The site on this target, a DUF2846 domain-containing protein from Pseudomonadota, posed a problem of mixed chemistry. Its strands presented aromatic rings among polar side chains and backbone groups, with charged residues nearby, so a binder had to cover greasy surface without stranding hydrogen-bonding partners. All structures and outcomes here were predicted by computation, and none was tested experimentally.

Target sequence: MRPRRHLGGLLILACLFLAGCSSTPELAEPEGEQPSLVFGHIDMSDAPTDLGWVSMKRMRPLTETPYYSFWVVDGTFFVSNTPPGTYKFVNFGGHSGWKNMNATYSFPDQGKGELDREIHKQGLYYVGSWKYKKIKTGIFQADKFDLVRVSAPTERELLERILPYAKHDLWKKAIERRTRELKK

Starting binder: KIIIRKLRITDVEEMEEAIEKYPNPFAYSLHEFAQKNGGRASLKEFAKYLLEKNKGFFPLEVEEE

Predicted complex (target, then binder):
Amino acid sequence: MRPRRHLGGLLILACLFLAGCSSTPELAEPEGEQPSLVFGHIDMSDAPTDLGWVSMKRMRPLTETPYYSFWVVDGTFFVSNTPPGTYKFVNFGGHSGWKNMNATYSFPDQGKGELDREIHKQGLYYVGSWKYKKIKTGIFQADKFDLVRVSAPTERELLERILPYAKHDLWKKAIERRTRELKK
Amino acid sequence: KIIIRKLRITDVEEMEEAIEKYPNPFAYSLHEFAQKNGGRASLKEFAKYLLEKNKGFFPLEVEEE
């Protein structure tokens, strides 16, 4: 058994009453002359909850503000102005309207995690499209899941979904340029 | 096995350690806190925020073997 099990699966019932707490999604004003964006998608259709939050931590260099929390819209998650560094994805989660509860899941710990990202310079970083896959367990075993890489939505499709939230020309130009590159 | 426990935490450094050891219970609060600061959050400032908001009492779900 991996030691990570001691850290996963923890639920906070106190967070179930979160109506009206979010701001409108928007890419923040660009910091500097070049855009920086990290984005991806998680398909939660087989999960107990939808997708409401995703977080990552800047592991290197050490800073006073190491935590990043993504905007999430219909499974697409994105956050802007991510400076160069080494990042580790920490958790994701959402709400179940049917059960009126929230759940948070730890990203699977792997030797090199496909979501973990080293950012060498400013740029647009697609971290993949993923699907929550429930793993069948025994009657007396805790529920388990995996995140499986999937082919859709594509990077181009996600950038098209993010574009409406880009108010500044720098974001618009960077996203449109990347989208044209992906058509080739 | 998962057991829900209430922890009393009143020290900022102790709160920082709890957040890093058990990040999942604080995930939603971190999301809301970070969104007010461009998607970013200081661990120390978030810990101070939680201590003030919750007055030192936290329902934590921990796994025992």

The starting binder laid its second helix across the strands, and the following loop paired backbone to backbone with the target's Tyr67 and Ser69. Every substitution was made in the binder and judged against the reference, the best design so far, initially this one.

## Variant 1

The model suggested that phenylalanine in place of Lys21 and histidine in place of Ala27 left affinity far lower. No reliable pose emerged. Lys21 had made no steady contact, whereas Ala27 had rested against the target's Thr104, where a ring may not have fitted.

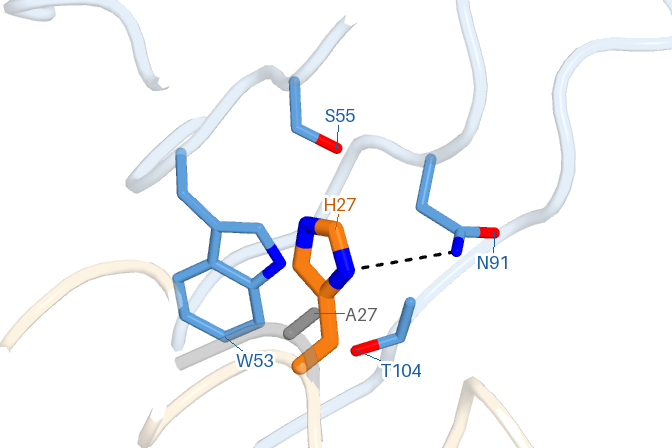
Histidine in place of Ala27 near target Trp53 and Thr104, with the old side chain gray, the new one orange and target residues blue. Only one of the repeated predictions is pictured each time, with dashes for its possible hydrogen bonds; the text counts only contacts that most of the models share.

## Variant 2

Per the model, tryptophan in place of Tyr28, serine in place of Ala41 and alanine in place of Glu65 probably impaired recognition severely. The binder's placement became uncertain. Tyr28 had packed against the target's Trp53, Ala41 had bonded through its backbone, and Glu65 had no lasting contact. The larger ring was a plausible, unproven cause.

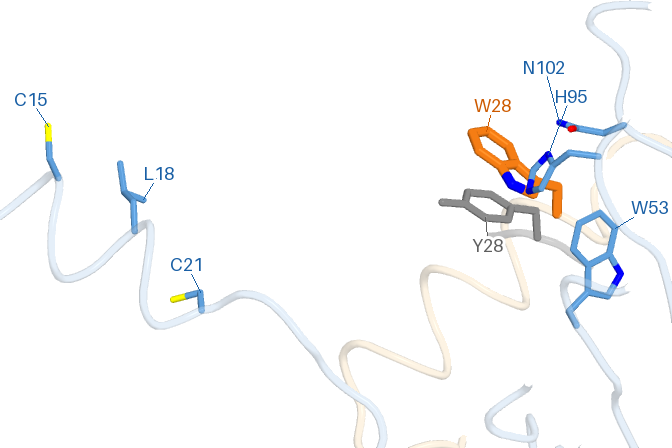
Tryptophan in place of Tyr28, with target Trp53, His95 and Asn102.

## Variant 3

With alanine in place of Leu30 and aspartate in place of Glu61, predicted affinity was lower. No dependable complex was obtained. Glu61 had lain outside the interface, but Leu30 had covered the target's Tyr67, a ring that a methyl group would probably reach poorly.

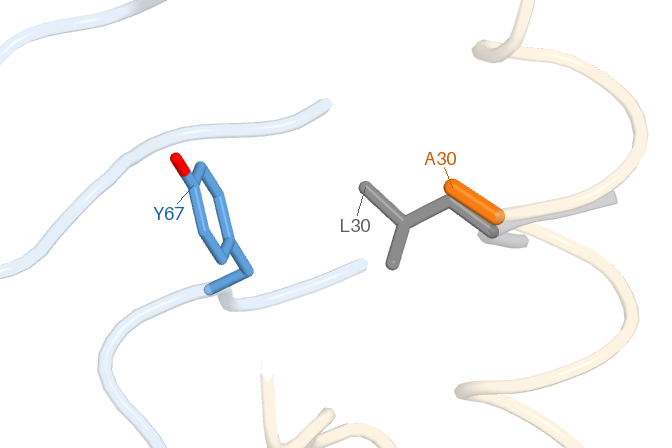
Alanine in place of Leu30, beside target Tyr67.

## Variant 4

With aspartate in place of Glu20, serine in place of Ala41 and aspartate in place of Glu61, the interface was predicted to bind about as before. Asp20 kept the salt bridge to the target's Lys57 and the hydrogen bond to its Tyr67. Ser41 kept the backbone pairing, although Gln35 lost its bond to the target's Ser69 backbone. Tolerance of Ser41 and Asp61 here pointed toward Trp28 and Ala30 as the earlier liabilities.

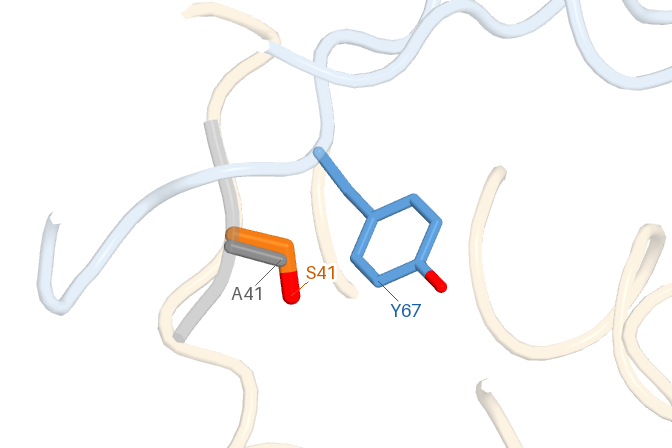
Serine in place of Ala41, beside target Tyr67.

## Variant 5

The model suggested that aspartate in place of Asn24 and methionine in place of Gln35 left affinity roughly where it was. The pose shifted, but Asp24 still hydrogen-bonded to the target's Asn91 and Ser106. Met35 traded a backbone hydrogen bond for broader packing over the target's Ser69, Phe70 and Trp71.

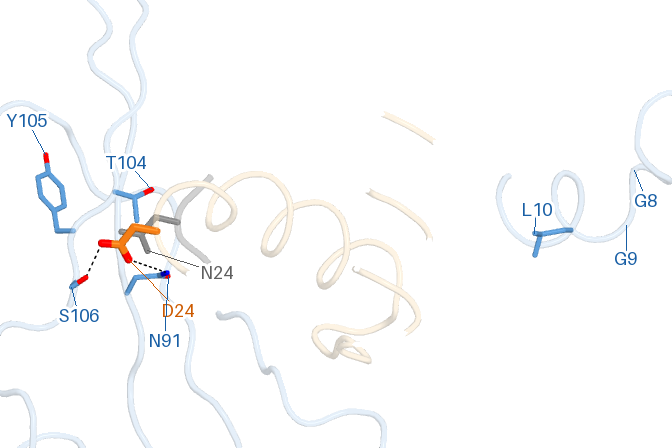
Aspartate in place of Asn24, with target Asn91, Thr104 and Ser106.

## Variant 6

Per the model, valine in place of Glu20 and glycine in place of Glu32 probably impaired recognition greatly. The binder found no convincing position. Valine could not replace the acid's bonds to the target's Lys57 and Tyr67, and glycine, though at a noncontacting position, may have loosened the second helix.

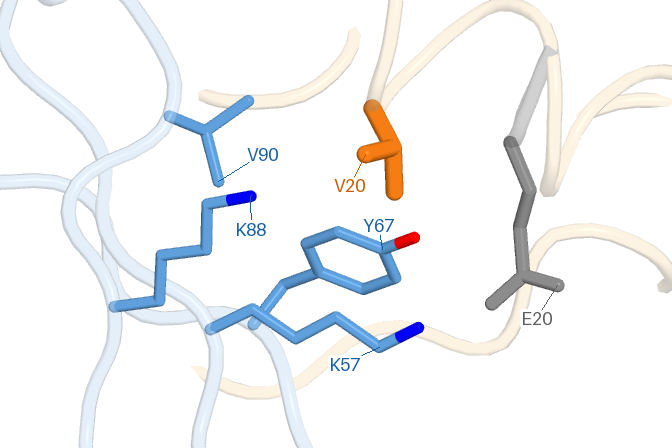
Valine in place of Glu20, laid onto the reference pose near target Lys57 and Tyr67.

## Variant 7

With glutamine in place of Arg40 and methionine in place of Glu61, computed affinity was far lower. The pose was unresolved. Arg40 had paired with the target's Glu31 and lain against its Tyr68, so a shorter, neutral side chain may have served this spot poorly. Glu61 had offered no contact to lose.

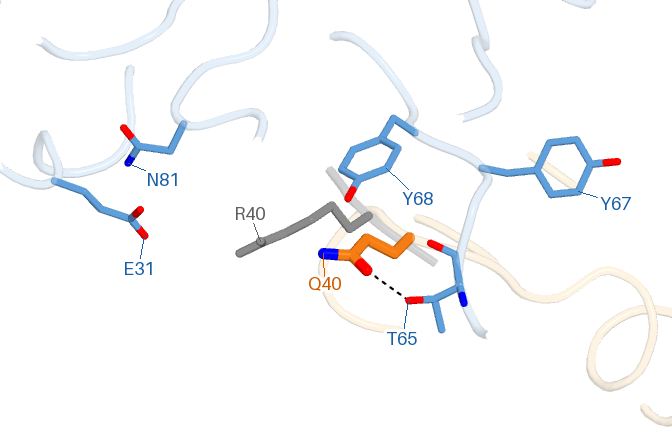
Glutamine in place of Arg40, with target Glu31 and Tyr68.

## Variant 8

With leucine in place of Tyr28, tryptophan in place of Leu30 and tyrosine in place of Val62, the interface was predicted to bind much worse. No trustworthy arrangement appeared. Val62 had been clear of the target, but the other substitutions altered the residues covering its Trp53 and Tyr67 at once, so their effects were inseparable.

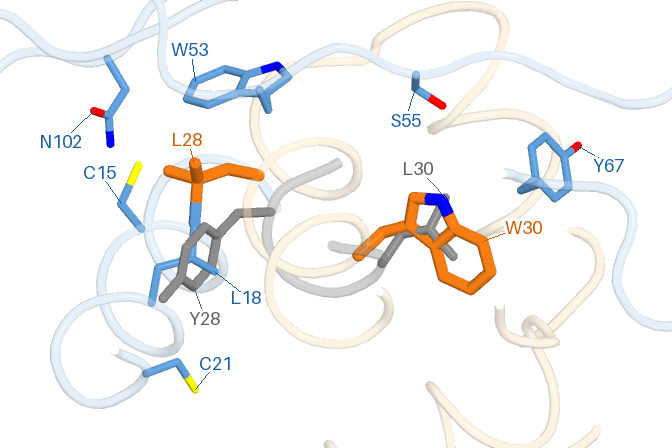
Leucine in place of Tyr28 and tryptophan in place of Leu30, with target Trp53 and Tyr67.

## Variant 9

The model suggested that lysine in place of Glu20 and aspartate in place of Pro23 left affinity much lower. Docking became unreliable. Lys20 would have brought like charge toward the target's Lys57, and Asp23 a carboxylate to the nonpolar Val90 that proline had covered.

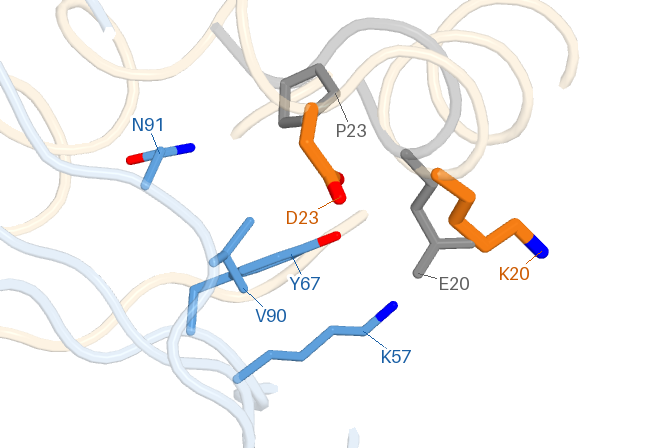
Lysine in place of Glu20 and aspartate in place of Pro23, with target Lys57 and Val90.

## Variant 10

Per the model, histidine in place of Pro25, valine in place of Ala34 and tyrosine in place of Arg40 probably damaged recognition badly. No clear pose remained. Pro25 had made no steady contact, and Ala34 had only grazed the target's Ser69. Crowding there, an altered helix or the loss of Arg40's charge could each have contributed.

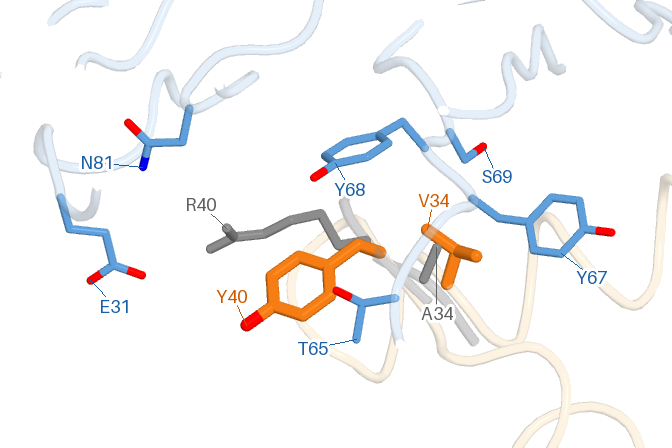
Valine in place of Ala34 and tyrosine in place of Arg40, with target Glu31, Tyr68 and Ser69.

## Variant 11

With tyrosine in place of Glu20, serine in place of Ala27 and leucine in place of Tyr28, modelled affinity was far lower. The binder could not be placed with confidence. The acid facing the target's Lys57 was gone and the packing partners of its Thr104 and Trp53 had changed, leaving no single explanation.

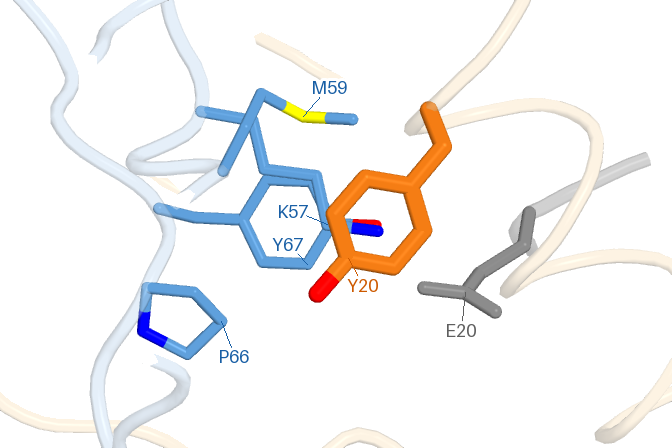
Tyrosine in place of Glu20, laid onto the reference pose near target Lys57 and Tyr67.

## Variant 12

With lysine in place of Glu20 and histidine in place of Glu65, the interface was predicted to bind worse. The pose was again doubtful. Since Glu65 had no steady partner, charge reversal opposite the target's Lys57 was the likelier cause.

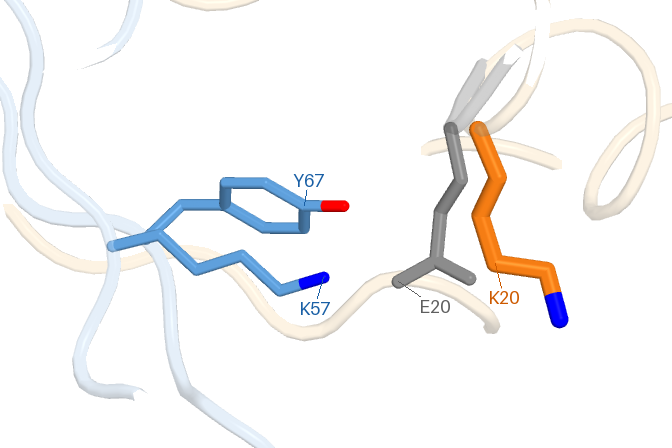
Lysine in place of Glu20, with target Lys57 and Tyr67.

## Variant 13

The model suggested that glutamate in place of Lys21, asparagine in place of Ala27 and asparagine in place of Leu43 reduced affinity sharply. No credible complex resulted. Lys21 had not engaged the target, but the two amides replaced nonpolar groups against its Thr104 and Tyr67, where burying them was probably costly.

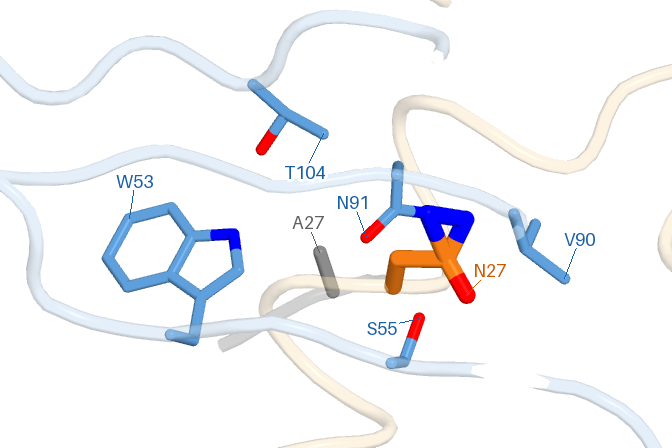
Asparagine in place of Ala27, with target Trp53, Asn91 and Thr104.

## Variant 14

Per the model, methionine in place of Lys1 and glutamine in place of Tyr28 probably enhanced recognition. Position 1 made no steady contact either way. Gln28 still packed on the target's Trp53 and added a hydrogen bond to its Asn102, suggesting that a slender chain with a polar tip suited this spot. This variant became the reference.

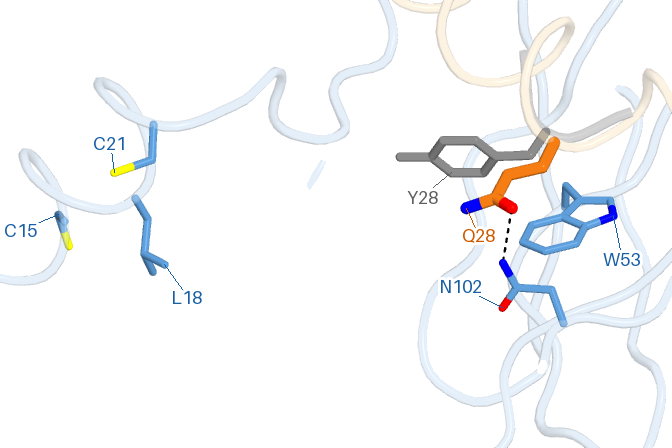
Glutamine in place of Tyr28, with target Trp53 and Asn102.

## Variant 15

With methionine in place of Pro23, glutamate in place of Gln28 and isoleucine in place of Ala41, predicted affinity was far lower. Yet Met23 and Ile41 added packing on the target's Tyr67, Glu28 added a hydrogen bond to its His95, and His31 gained one to its Phe70 backbone. Gln35 and Ser42 lost bonds to the target's backbone, but the contacts did not explain so large a fall.

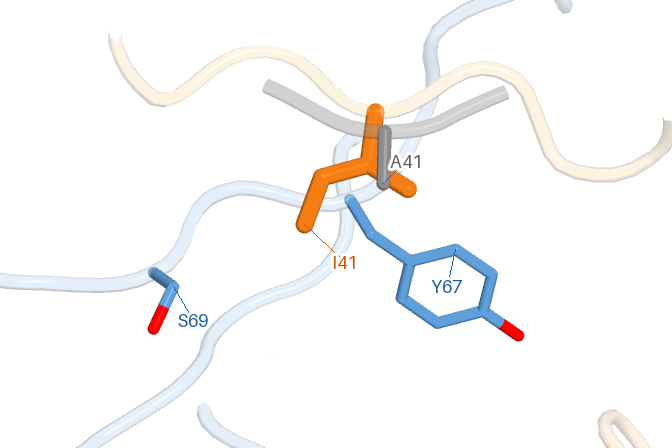
Isoleucine in place of Ala41, with target Tyr67 and Ser69.

## Variant 16

With glutamine in place of Gly39 and lysine in place of Arg40, the interface was predicted to bind better. Gln39 retained the backbone pairing with the target's Ser69, added another bond to that backbone, and packed on its Trp71 and Val79. Lys40 lay against the target's Thr65 and Tyr68 without the Glu31 salt bridge, and Gln35 lost its Ser69 bond. The newly covered surface may have outweighed those losses. Both substitutions were carried forward.

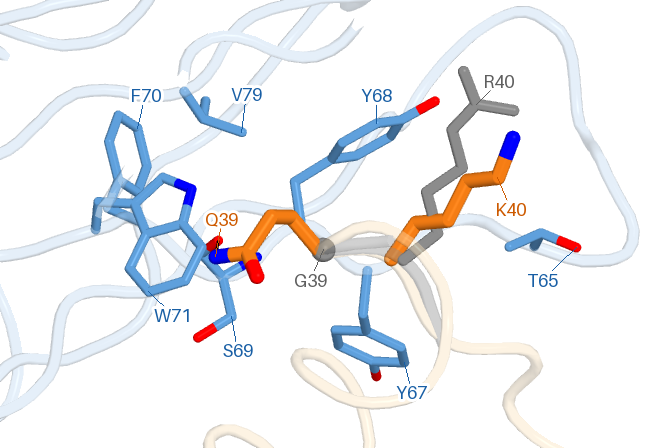
Glutamine in place of Gly39 and lysine in place of Arg40, with target Tyr68, Ser69, Trp71 and Val79.

## Variant 17

The model suggested that phenylalanine in place of Ile2, methionine in place of Gln35 and alanine in place of Phe57 left affinity higher. Binder positions 2 and 57 stayed outside the interface. Gln35 had only brushed the target's Trp71, whereas Met35 packed on its Ser69, Phe70 and Trp71, and Gln39 gained hydrogen bonds to Trp71 and the Phe78 backbone. Glu20 and His31 lost their bonds to the target's Tyr67 and Ser69, and Lys40 left its Thr65.

Methionine had brought no net gain in variant 5, so any benefit perhaps depended on its company, such as Gln39. All three substitutions entered the reference.

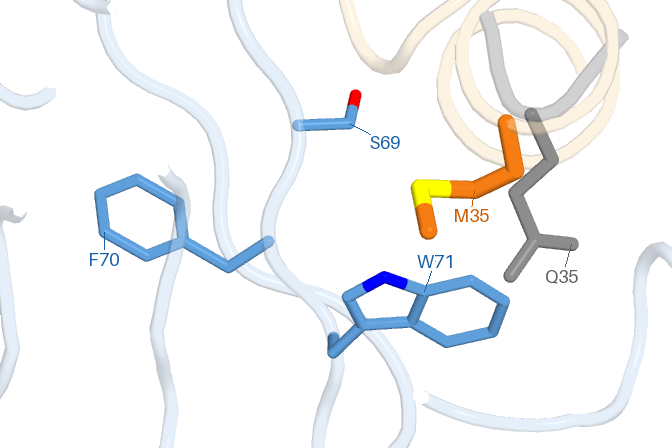
Methionine in place of Gln35, with target Ser69, Phe70 and Trp71.

## Variant 18

Per the model, leucine in place of Ala27 and leucine in place of Met35 probably impaired recognition severely. No secure pose survived. Leu27 may have crowded the target's Thr104, and branched Leu35 may have followed its Phe70 and Trp71 less closely than flexible methionine.

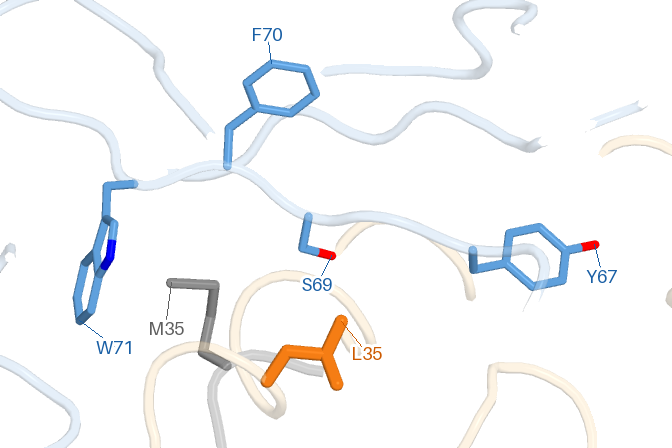
Leucine in place of Met35, laid onto the reference pose near target Ser69, Phe70 and Trp71.

## What the predictions favored

Variant 17 was the best overall, with a confidently modelled interface and predicted binding far better than at the start. It carried Met1, Phe2, Gln28, Met35, Gln39, Lys40 and Ala57.

Final binder: MFIIRKLRITDVEEMEEAIEKYPNPFAQSLHEFAMKNGQKASLKEFAKYLLEKNKGAFPLEVEEE

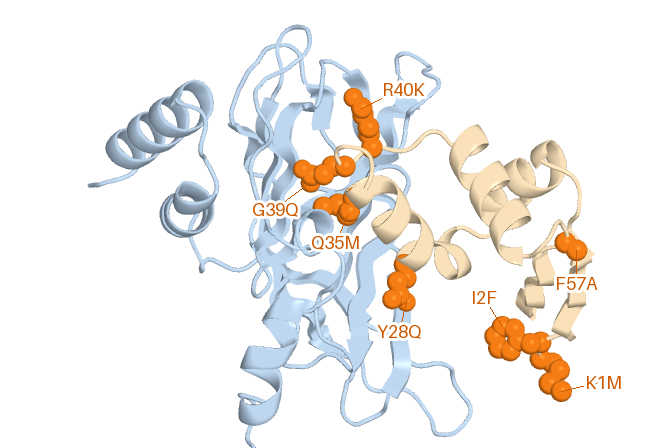
The final complex, with the target pale blue, the binder pale orange and side chains that differ from the start as orange spheres.

Because substitutions always came in groups, each preference remained an inference. The predictions favored an acid at binder position 20 opposite the target's Lys57, asparagine or aspartate at 24 for its Asn91 and Ser106, and glutamine at 28 for its Trp53 and Asn102. Nonpolar contact came from Pro23 on the target's Val90, Ala27 on its Thr104, His31 on its Trp53, and Leu30 and Leu43 on its Tyr67. They also favored Met35 with Gln39 around the target's Trp71, a long basic side chain at 40 along its Tyr68, and backbone pairing through binder positions 39 and 41, with a small residue at 41.

The changes to avoid, on these predictions, were removing the acid at 20, enlarging Ala27, placing tryptophan or leucine at 28, and resizing or adding polarity to the leucines that covered the target's Tyr67.